Engineer: The target is steroid Delta-isomerase from Actinomycetes: MTFPAMPPAVLQFFRASRDGDAETWAAAFAEDGVFHDPIGTPPITGRTAIRDFIASVVPGFRPFLGLTPTHAHTVGNHVAVTWYGAAVTPTGKPVNWSGINVYELDDNGLIQEARAYFDPAVFKAQLDH

The starting nanobody, numbered sequentially like the target, is: QVQLQESGGGLVQPGGSLRLSCAASGFTLSLSFVSWVRQAPGEGREWVSDIFPNWGLTFYADSVKGRFTIARDNVKNTLYLLMDSLKSDDTAVYYCARRGAVGDNPFGGYDHWGQGTQVTVSS

The two are predicted to dock like this:
Amino acid sequence: MTFPAMPPAVLQFFRASRDGDAETWAAAFAEDGVFHDPIGTPPITGRTAIRDFIASVVPGFRPFLGLTPTHAHTVGNHVAVTWYGAAVTPTGKPVNWSGINVYELDDNGLIQEARAYFDPAVFKAQLDH
Amino acid sequence: QVQLQESGGGLVQPGGSLRLSCAASGFTLSLSFVSWVRQAPGEGREWVSDIFPNWGLTFYADSVKGRFTIARDNVKNTLYLLMDSLKSDDTAVYYCARRGAVGDNPFGGYDHWGQGTQVTVSS
């Protein structure tokens, strides 16, 4: 299965997630880029804060398997992507979740804003059982 | 400069309760993976609990599940461990530790540790 066609920065977002590479993942964003992860939580503002957030998350799983895009649509500088996420908890339980991301790119093709739509309660229910 | 300072330990009877605090400075606690880890006398370190950055999902070791509650105060940049129904087996030094880049540590490696706070459960 191959990834759907996406602008380079969005492709980098998903590839870096599967590599667990916080530096490369955050580099997909503009310097002042904003990441809503998910919508409804405080947005993470700036490439450095995004990198630090990702670097704190990935080692908390054994392993973090990352995000796999399933469908993507691009209209101008806007991209909508459906995706599937997978990880294994520190106690060895498999975790699967899915969601939709909407991206806005800047004039240099970097992610200016990413908005993730998923319900963390579904993720927590898997960890609590 | 990253620093973690634990407090709130003490002597308590079995069945009692304590609240531990971990004051963080030099980084944003809500965007970081900070764990509670304990070490009983003569034992290795044991992961106890952590809270997922930003999302707020909580994880617990089986030995403390249902008795301990982790919480985070983003305004005070402080992590808490609320311990109820304490047992003698909970006697340990409790540390808060920030996860860093993966190294030789099988749990992803911790790049900063507090000095610890002693919890003693005895009648």
């Amino acid at each position: 299965m191959t990834f759907p066609a996406m602008p380079p920065a969005v492709l980098q977002f998903f590839r870096a997630s599967r590599d667990g590479d916080a530096e490369t993942w955050a580099a997909a964003f503009a310097e002042d880029g904003v990441f809503h992860d998910p919508i409804g939580t405080p947005p993470i503002t700036g490439r450095t804060a995004i990198r630090d957030f990702i670097a704190s998350v990935v080692p908390g799983f054994r392993p973090f398997l990352g995000l796999t895009p399933t469908h993507a649509h691009t209209v101008g500088n806007h991209v909508a992507v459906t995706w599937y996420g997978a990880a294994v908890t520190p106690t060895g339980k498999p975790v699967n979740w899915s969601g939709i991301n909407v991206y806005e790119l800047d004039d240099n093709g970097l992610i200016q804003e990413a908005r993730a739509y998923f319900d963390p309660a579904v993720f927590k229910a898997q960890l609590d059982h | 400069q990253v620093q973690l300072q634990e407090s709130g330990g003490g002597l308590v009877q079995p069945g009692g309760s304590l609240r531990l605090s971990c004051a963080a400075s030099g980084f944003t606690l809500s965007l970081s993976f900070v764990s509670w880890v304990r070490q009983a006398p003569g034992e290795g370190r044991e992961w106890v609990s952590d809270i997922f950055p930003n999302w707020g999902l909580t994880f617990y070791a089986d030995s403390v599940k249902g008795r301990f509650t982790i919480a985070r105060d983003n305004v005070k940049n402080t992590l808490y461990l609320l311990m109820d129904s304490l047992k003698s087996d909970d006697t340990a030094v409790y540390y808060c530790a920030r996860r860093g880049a993966v190294g030789d540590n099988p749990f992803g490696g911790y790049d900063h540790w507090g000095q610890g706070t002693q919890v003693t459960v005895s009648s």

Analyst: Every structure and outcome here is a computed prediction, with no experimental confirmation.

Engineer: The first step is Asn54→Arg + Arg99→Tyr. Binder Asn54, in CDR2, hydrogen-bonds to the target's Thr41 and Asp37 backbone and touches its Phe53. Binder Arg99, in CDR3, rests on target Gly60. True or false: this variant would outperform the starting baseline.

Analyst: False, it is predicted to underperform, so the baseline stays. No reliable pose emerges. Arginine may be too long for asparagine's hydrogen bonds, but either mutation could be responsible.

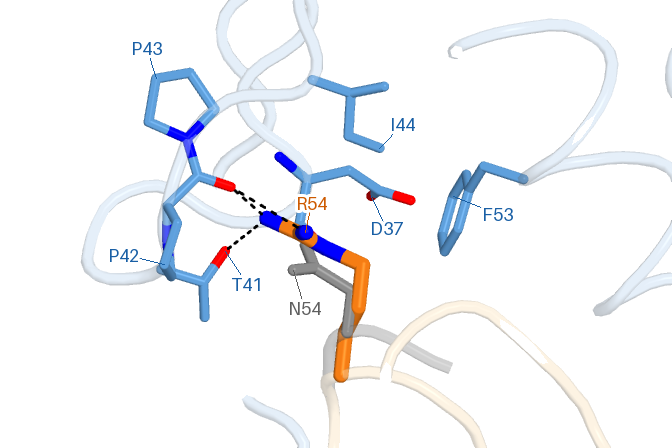
Asn54→Arg, with the old side chain gray, the new one orange, and target residues including Asp37, Thr41 and Phe53 blue. Each close-up shows one of several predicted models, with close polar atoms joined by dashes; the text goes by what most predictions agree on, which may be fewer bonds.

Engineer: Binder Ala101, in CDR3, has no stable target contact. Quick sanity check on Ala101→Arg: gain, loss, or wash?

Analyst: A large predicted gain, and it becomes the baseline. The arginine lies against target Asp52 and Ala55, forming a salt bridge with the aspartate. Its reach and positive charge probably explain the benefit. Nearby, binder Val102 gains a backbone hydrogen bond with target Ala55.

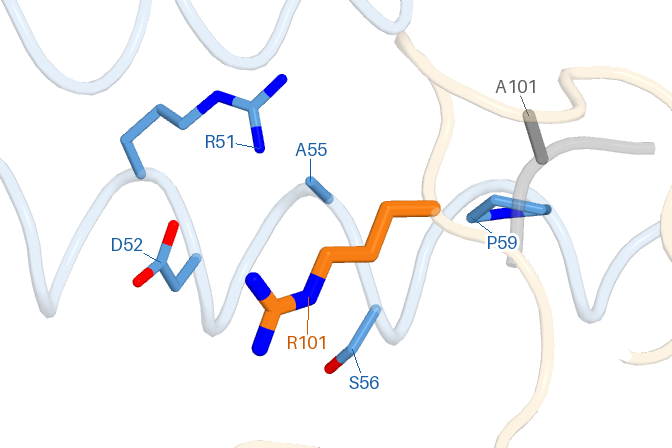
Ala101→Arg near target Asp52 and Ala55, with the old binder laid onto the new pose.

Engineer: Binder Pro53, in CDR2, sits against target Phe53 and Val57, while binder Gly100, in CDR3, grazes target Ala55 and Pro59. Verdict on Pro53→Ile + Gly100→Val?

Analyst: Strongly detrimental in the prediction, so both are dropped. The binder cannot be placed with confidence. Proline restricts a backbone and glycine permits unusual turns, so either replacement might distort its loop.

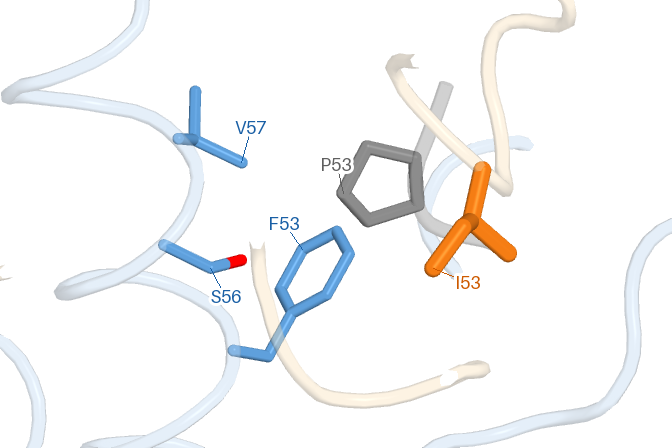
Pro53→Ile beside target Phe53, Ser56 and Val57.

Engineer: Binder Ser32, in CDR1, brushes target Ser56. Binder Asn54 now hydrogen-bonds to target Asp37, Thr41 and Pro42. Is Ser32→Trp + Asn54→Lys likely to make the binder stickier?

Analyst: No, it is predicted to be far less sticky, and the baseline holds. With no dependable pose, I can only suspect crowding by tryptophan or the loss of asparagine's hydrogen bonds.

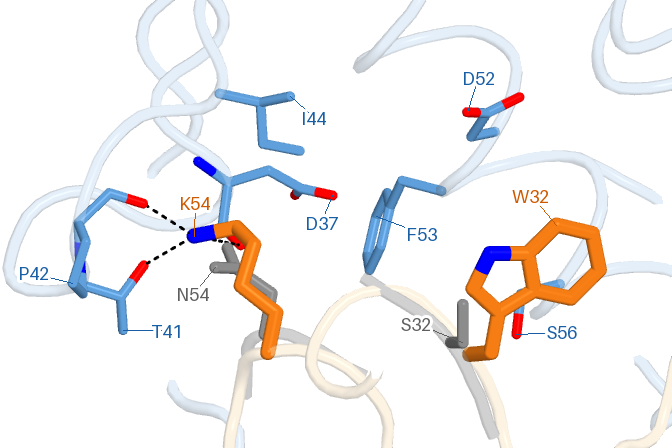
Ser32→Trp + Asn54→Lys with target Asp37, Thr41, Pro42 and Ser56.

Engineer: Binder Phe59, in CDR2, contacts target Lys124, Leu127 and Asp128. Binder Gly103, in CDR3, just reaches target Arg51. Is Phe59→Ser + Gly103→Trp harmful or helpful?

Analyst: Very harmful, as modelled, and neither is kept. The pose is uncertain. Serine would give up a broad nonpolar surface and tryptophan might not fit, but their effects cannot be separated.

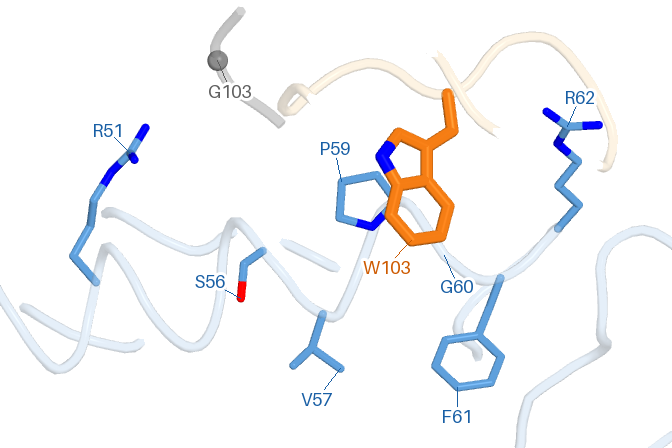
Gly103→Trp laid onto the earlier design's pose, with target residues including Arg51 and Pro59.

Engineer: Binder Ser32 still skims target Ser56, and binder Pro53 leans on target Phe53 and Val57. Does Ser32→Pro + Pro53→Leu favour binding or disfavour it?

Analyst: It heavily disfavours predicted binding, so the baseline stands. There is no trustworthy pose to inspect. Adding a proline to one loop and removing one from another could reshape either.

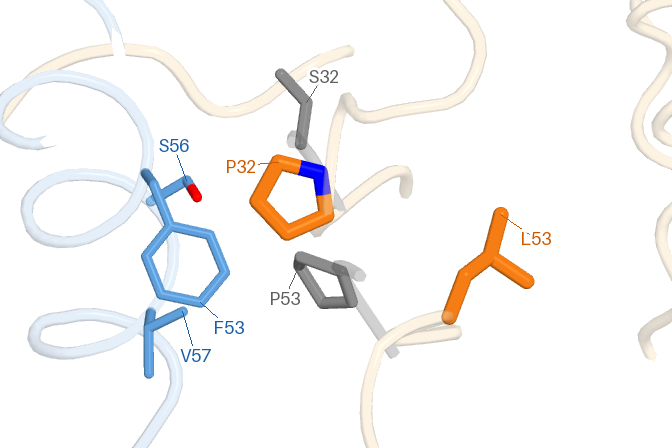
Ser32→Pro + Pro53→Leu near target Phe53, Ser56 and Val57.

Engineer: Binder Phe33, in CDR1, makes only glancing contact with target Ser56 and Val57. True or false: Phe33→Val would outperform the baseline.

Analyst: True, by prediction, and it is carried forward. Valine settles against both residues, and its backbone hydrogen-bonds to target Ser56. The pose shifts: binder Leu31 loses several contacts, while the binder's framework Trp47 meets target Pro90 and Thr91. The smaller side chain seems to let the binder seat better.

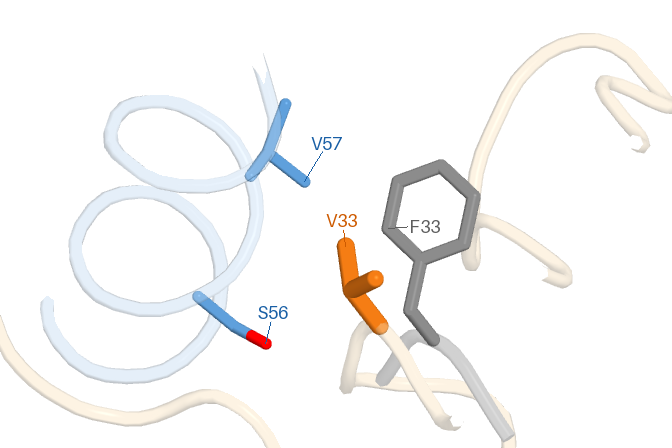
Phe33→Val beside target Ser56 and Val57.

Engineer: In this pose, binder Arg101 only brushes target Ala55 and Pro59. Quick check on Arg101→Lys: gain, loss, or wash?

Analyst: A computed wash, so arginine stays. Lysine makes the same faint contacts. The earlier salt bridge to target Asp52 is absent here, which may explain why either positive side chain serves.

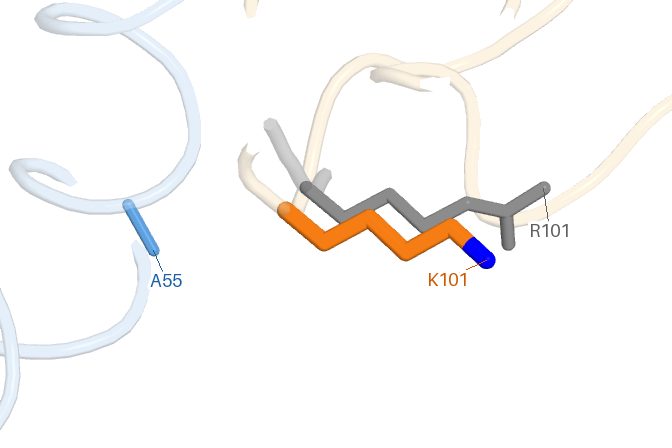
Arg101→Lys near target Ala55.

Engineer: Binder Val33 nestles against target Ser56 and Val57. Verdict on Val33→Thr?

Analyst: Detrimental, as predicted here, so valine remains. Threonine keeps the backbone hydrogen bond and adds one to the backbone of target Ser56, but loses the packing. Since the two side chains have similar shapes, nonpolar contact appears to be worth more than a hydroxyl at this spot.

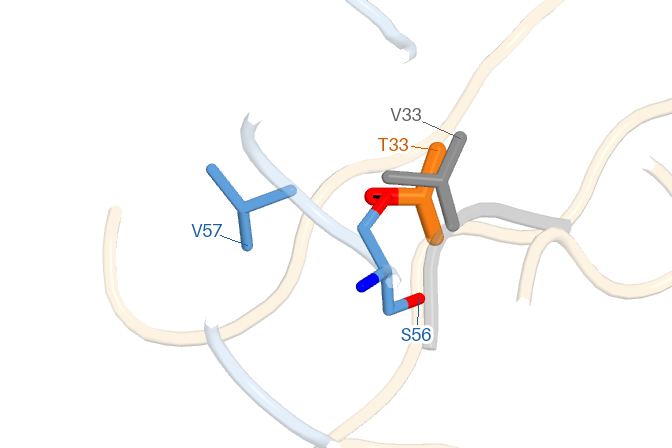
Val33→Thr beside target Ser56 and Val57.

Engineer: Binder Arg99 hydrogen-bonds to the target's Ser56 and Pro59 backbone, but lies near its likewise positive Arg62. Binder Val102, also in CDR3, hardly reaches target Pro59. Is Arg99→Lys + Val102→Leu likely to make the binder stickier?

Analyst: Yes, it is expected to be stickier, and both join the baseline. Lysine retains those bonds and fits against target Ser56, Pro59 and Gly60, though the like charges remain close. Leucine makes firmer contact with target Pro59. Closer packing plausibly helps, but neither mutation can be credited alone.

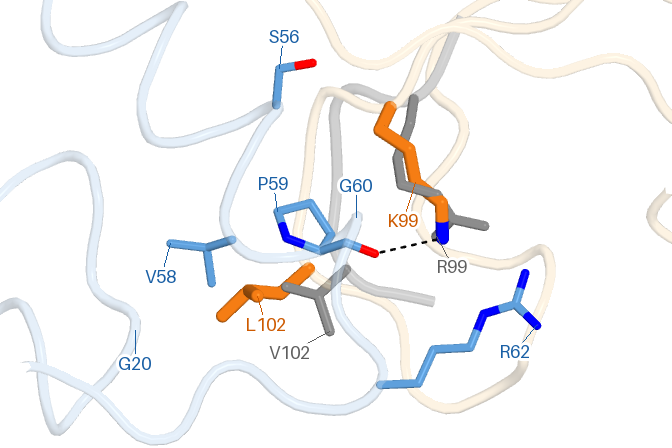
Arg99→Lys + Val102→Leu with target Ser56, Pro59, Gly60 and Arg62.

Engineer: Binder Ser32 lightly touches target Ser56, while binder Phe52, in CDR2, lies against target Gly60, Phe61 and Pro90. Is Ser32→Lys + Phe52→Ile harmful or helpful?

Analyst: Very harmful, the prediction suggests, and both are discarded. No convincing pose appears. Isoleucine may fail to cover the patch the aromatic ring spans, although the long lysine could also interfere.

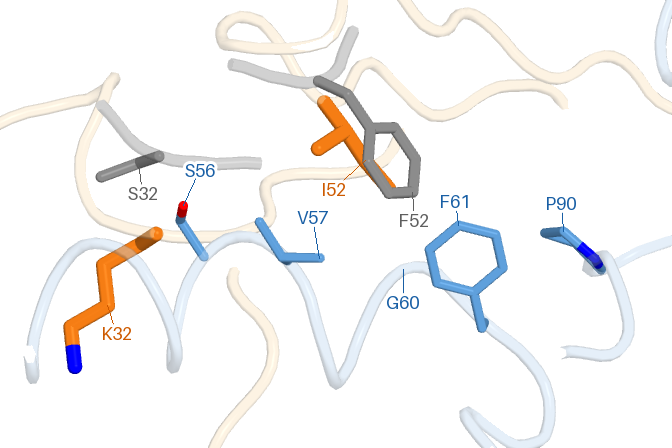
Ser32→Lys + Phe52→Ile with target Ser56, Gly60, Phe61 and Pro90.

Engineer: Given that same light contact with target Ser56, does Ser32→Ala alone favour binding or disfavour it?

Analyst: Neither, as computed, so serine stays. Alanine grazes the same residue, suggesting that the binder's hydroxyl contributes little here.

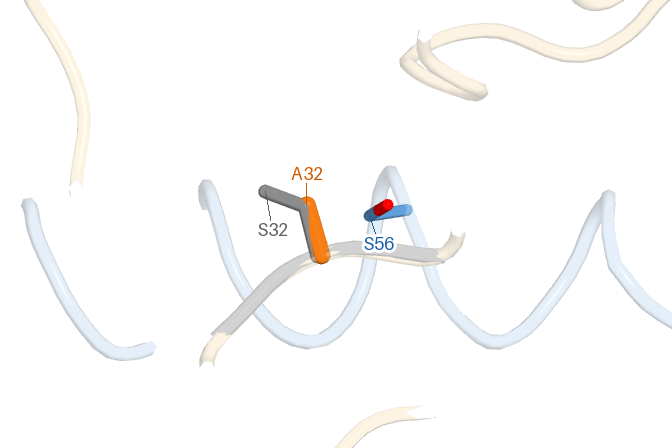
Ser32→Ala near target Ser56.

Engineer: Binder Pro53 still rests on target Phe53 and Val57. True or false: Pro53→Val would outperform the baseline.

Analyst: False, it is predicted to underperform, so proline is retained. Valine finds no lasting target contact, and binder Val33 loses its contact with target Gly60. Contacts gained elsewhere apparently do not compensate. Proline's ring probably supplies both a close fit and a suitable loop shape.

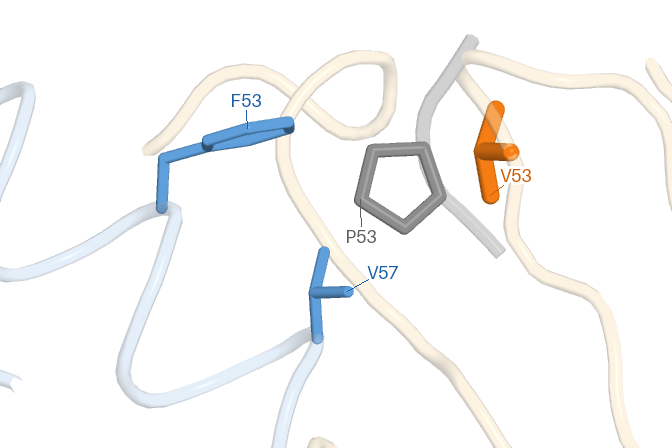
Pro53→Val beside target Phe53 and Val57.

Engineer: Binder Val33 contacts target Ser56, Val57 and Gly60. Quick sanity check on Val33→Gln: gain, loss, or wash?

Analyst: A large predicted loss, leaving the baseline unchanged. The pose is too uncertain to read contacts from. Still, with phenylalanine and threonine also trailing valine, the position seems to prefer something compact and nonpolar.

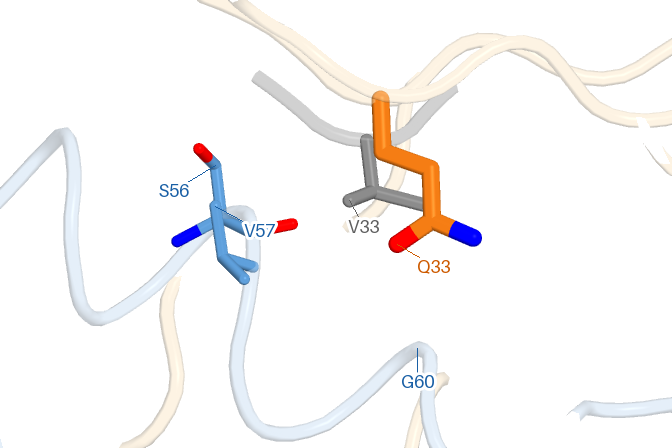
Val33→Gln with target Ser56, Val57 and Gly60.

Engineer: Binder Pro106 and Gly108, both in CDR3, make no consistent target contact. Verdict on Pro106→Ile + Gly108→Glu?

Analyst: Beneficial in the prediction, and both are kept. Isoleucine rests against target Arg62, while glutamate has no steady partner. Binder Lys99 is no longer close to that arginine's charge, and binder Arg101 gains a backbone hydrogen bond with target Ala55. Added packing and reduced repulsion may both help, though each mutation's share is unknown.

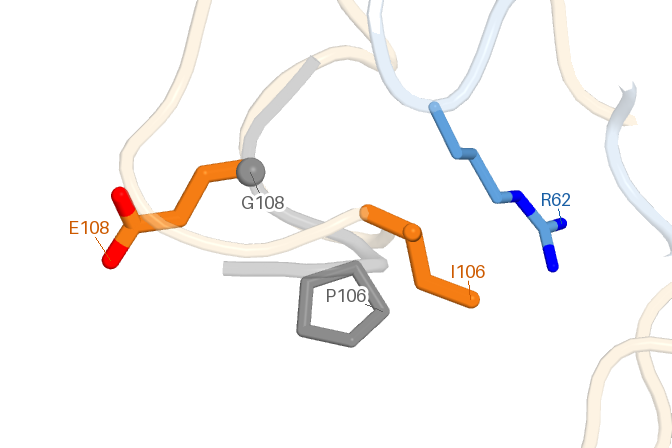
Pro106→Ile + Gly108→Glu with target Arg62.

Engineer: Which design is best overall?

Analyst: The one carrying Phe33→Val + Arg99→Lys + Ala101→Arg + Val102→Leu + Pro106→Ile + Gly108→Glu. It is predicted to bind far better than the start, with a confidently modelled interface.

Its sequence is: QVQLQESGGGLVQPGGSLRLSCAASGFTLSLSVVSWVRQAPGEGREWVSDIFPNWGLTFYADSVKGRFTIARDNVKNTLYLLMDSLKSDDTAVYYCARKGRLGDNIFEGYDHWGQGTQVTVSS

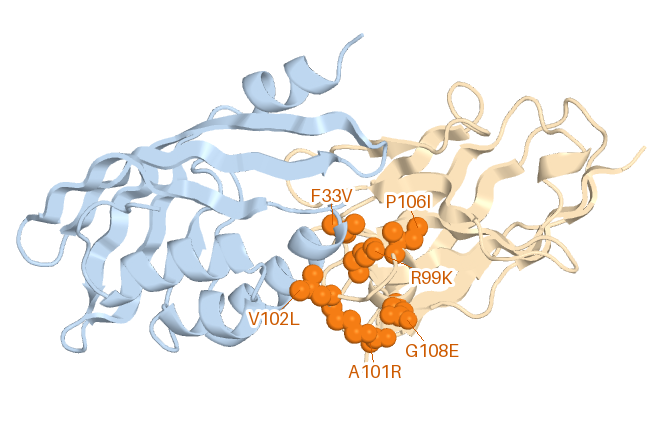
The whole final complex, with the target pale blue, the binder pale orange and side chains that differ from the start as orange spheres.

Engineer: What does this target want from a binder?

Analyst: The predictions favour a close fit along the target's helical stretch from Phe53 to Gly60. On the binder, that means compact, nonpolar Val33 and rigid Pro53, with Lys99 and Leu102 supported as a pair. Binder position 101 prefers arginine to alanine in the earlier pose, and lysine does about as well after the shift. Binder Ile106, introduced with Glu108, extends the packing to target Arg62.

The binder's aromatics cover the surrounding surface: Trp47, Phe52 and Phe59 gather around target Pro90, and binder Trp55 meets target Pro38, Phe118, Pro120 and Phe123. Binder Asn54 offers a short polar side chain to the backbone of target Asp37. These look worth preserving, though none is changed alone.

The predictions disfavour bulky or polar residues at binder position 33 and replacing binder Pro53. Judging only from paired mutations, they also warn against long, positive side chains at binder position 54 and against removing the binder's aromatic rings at 52 and 59.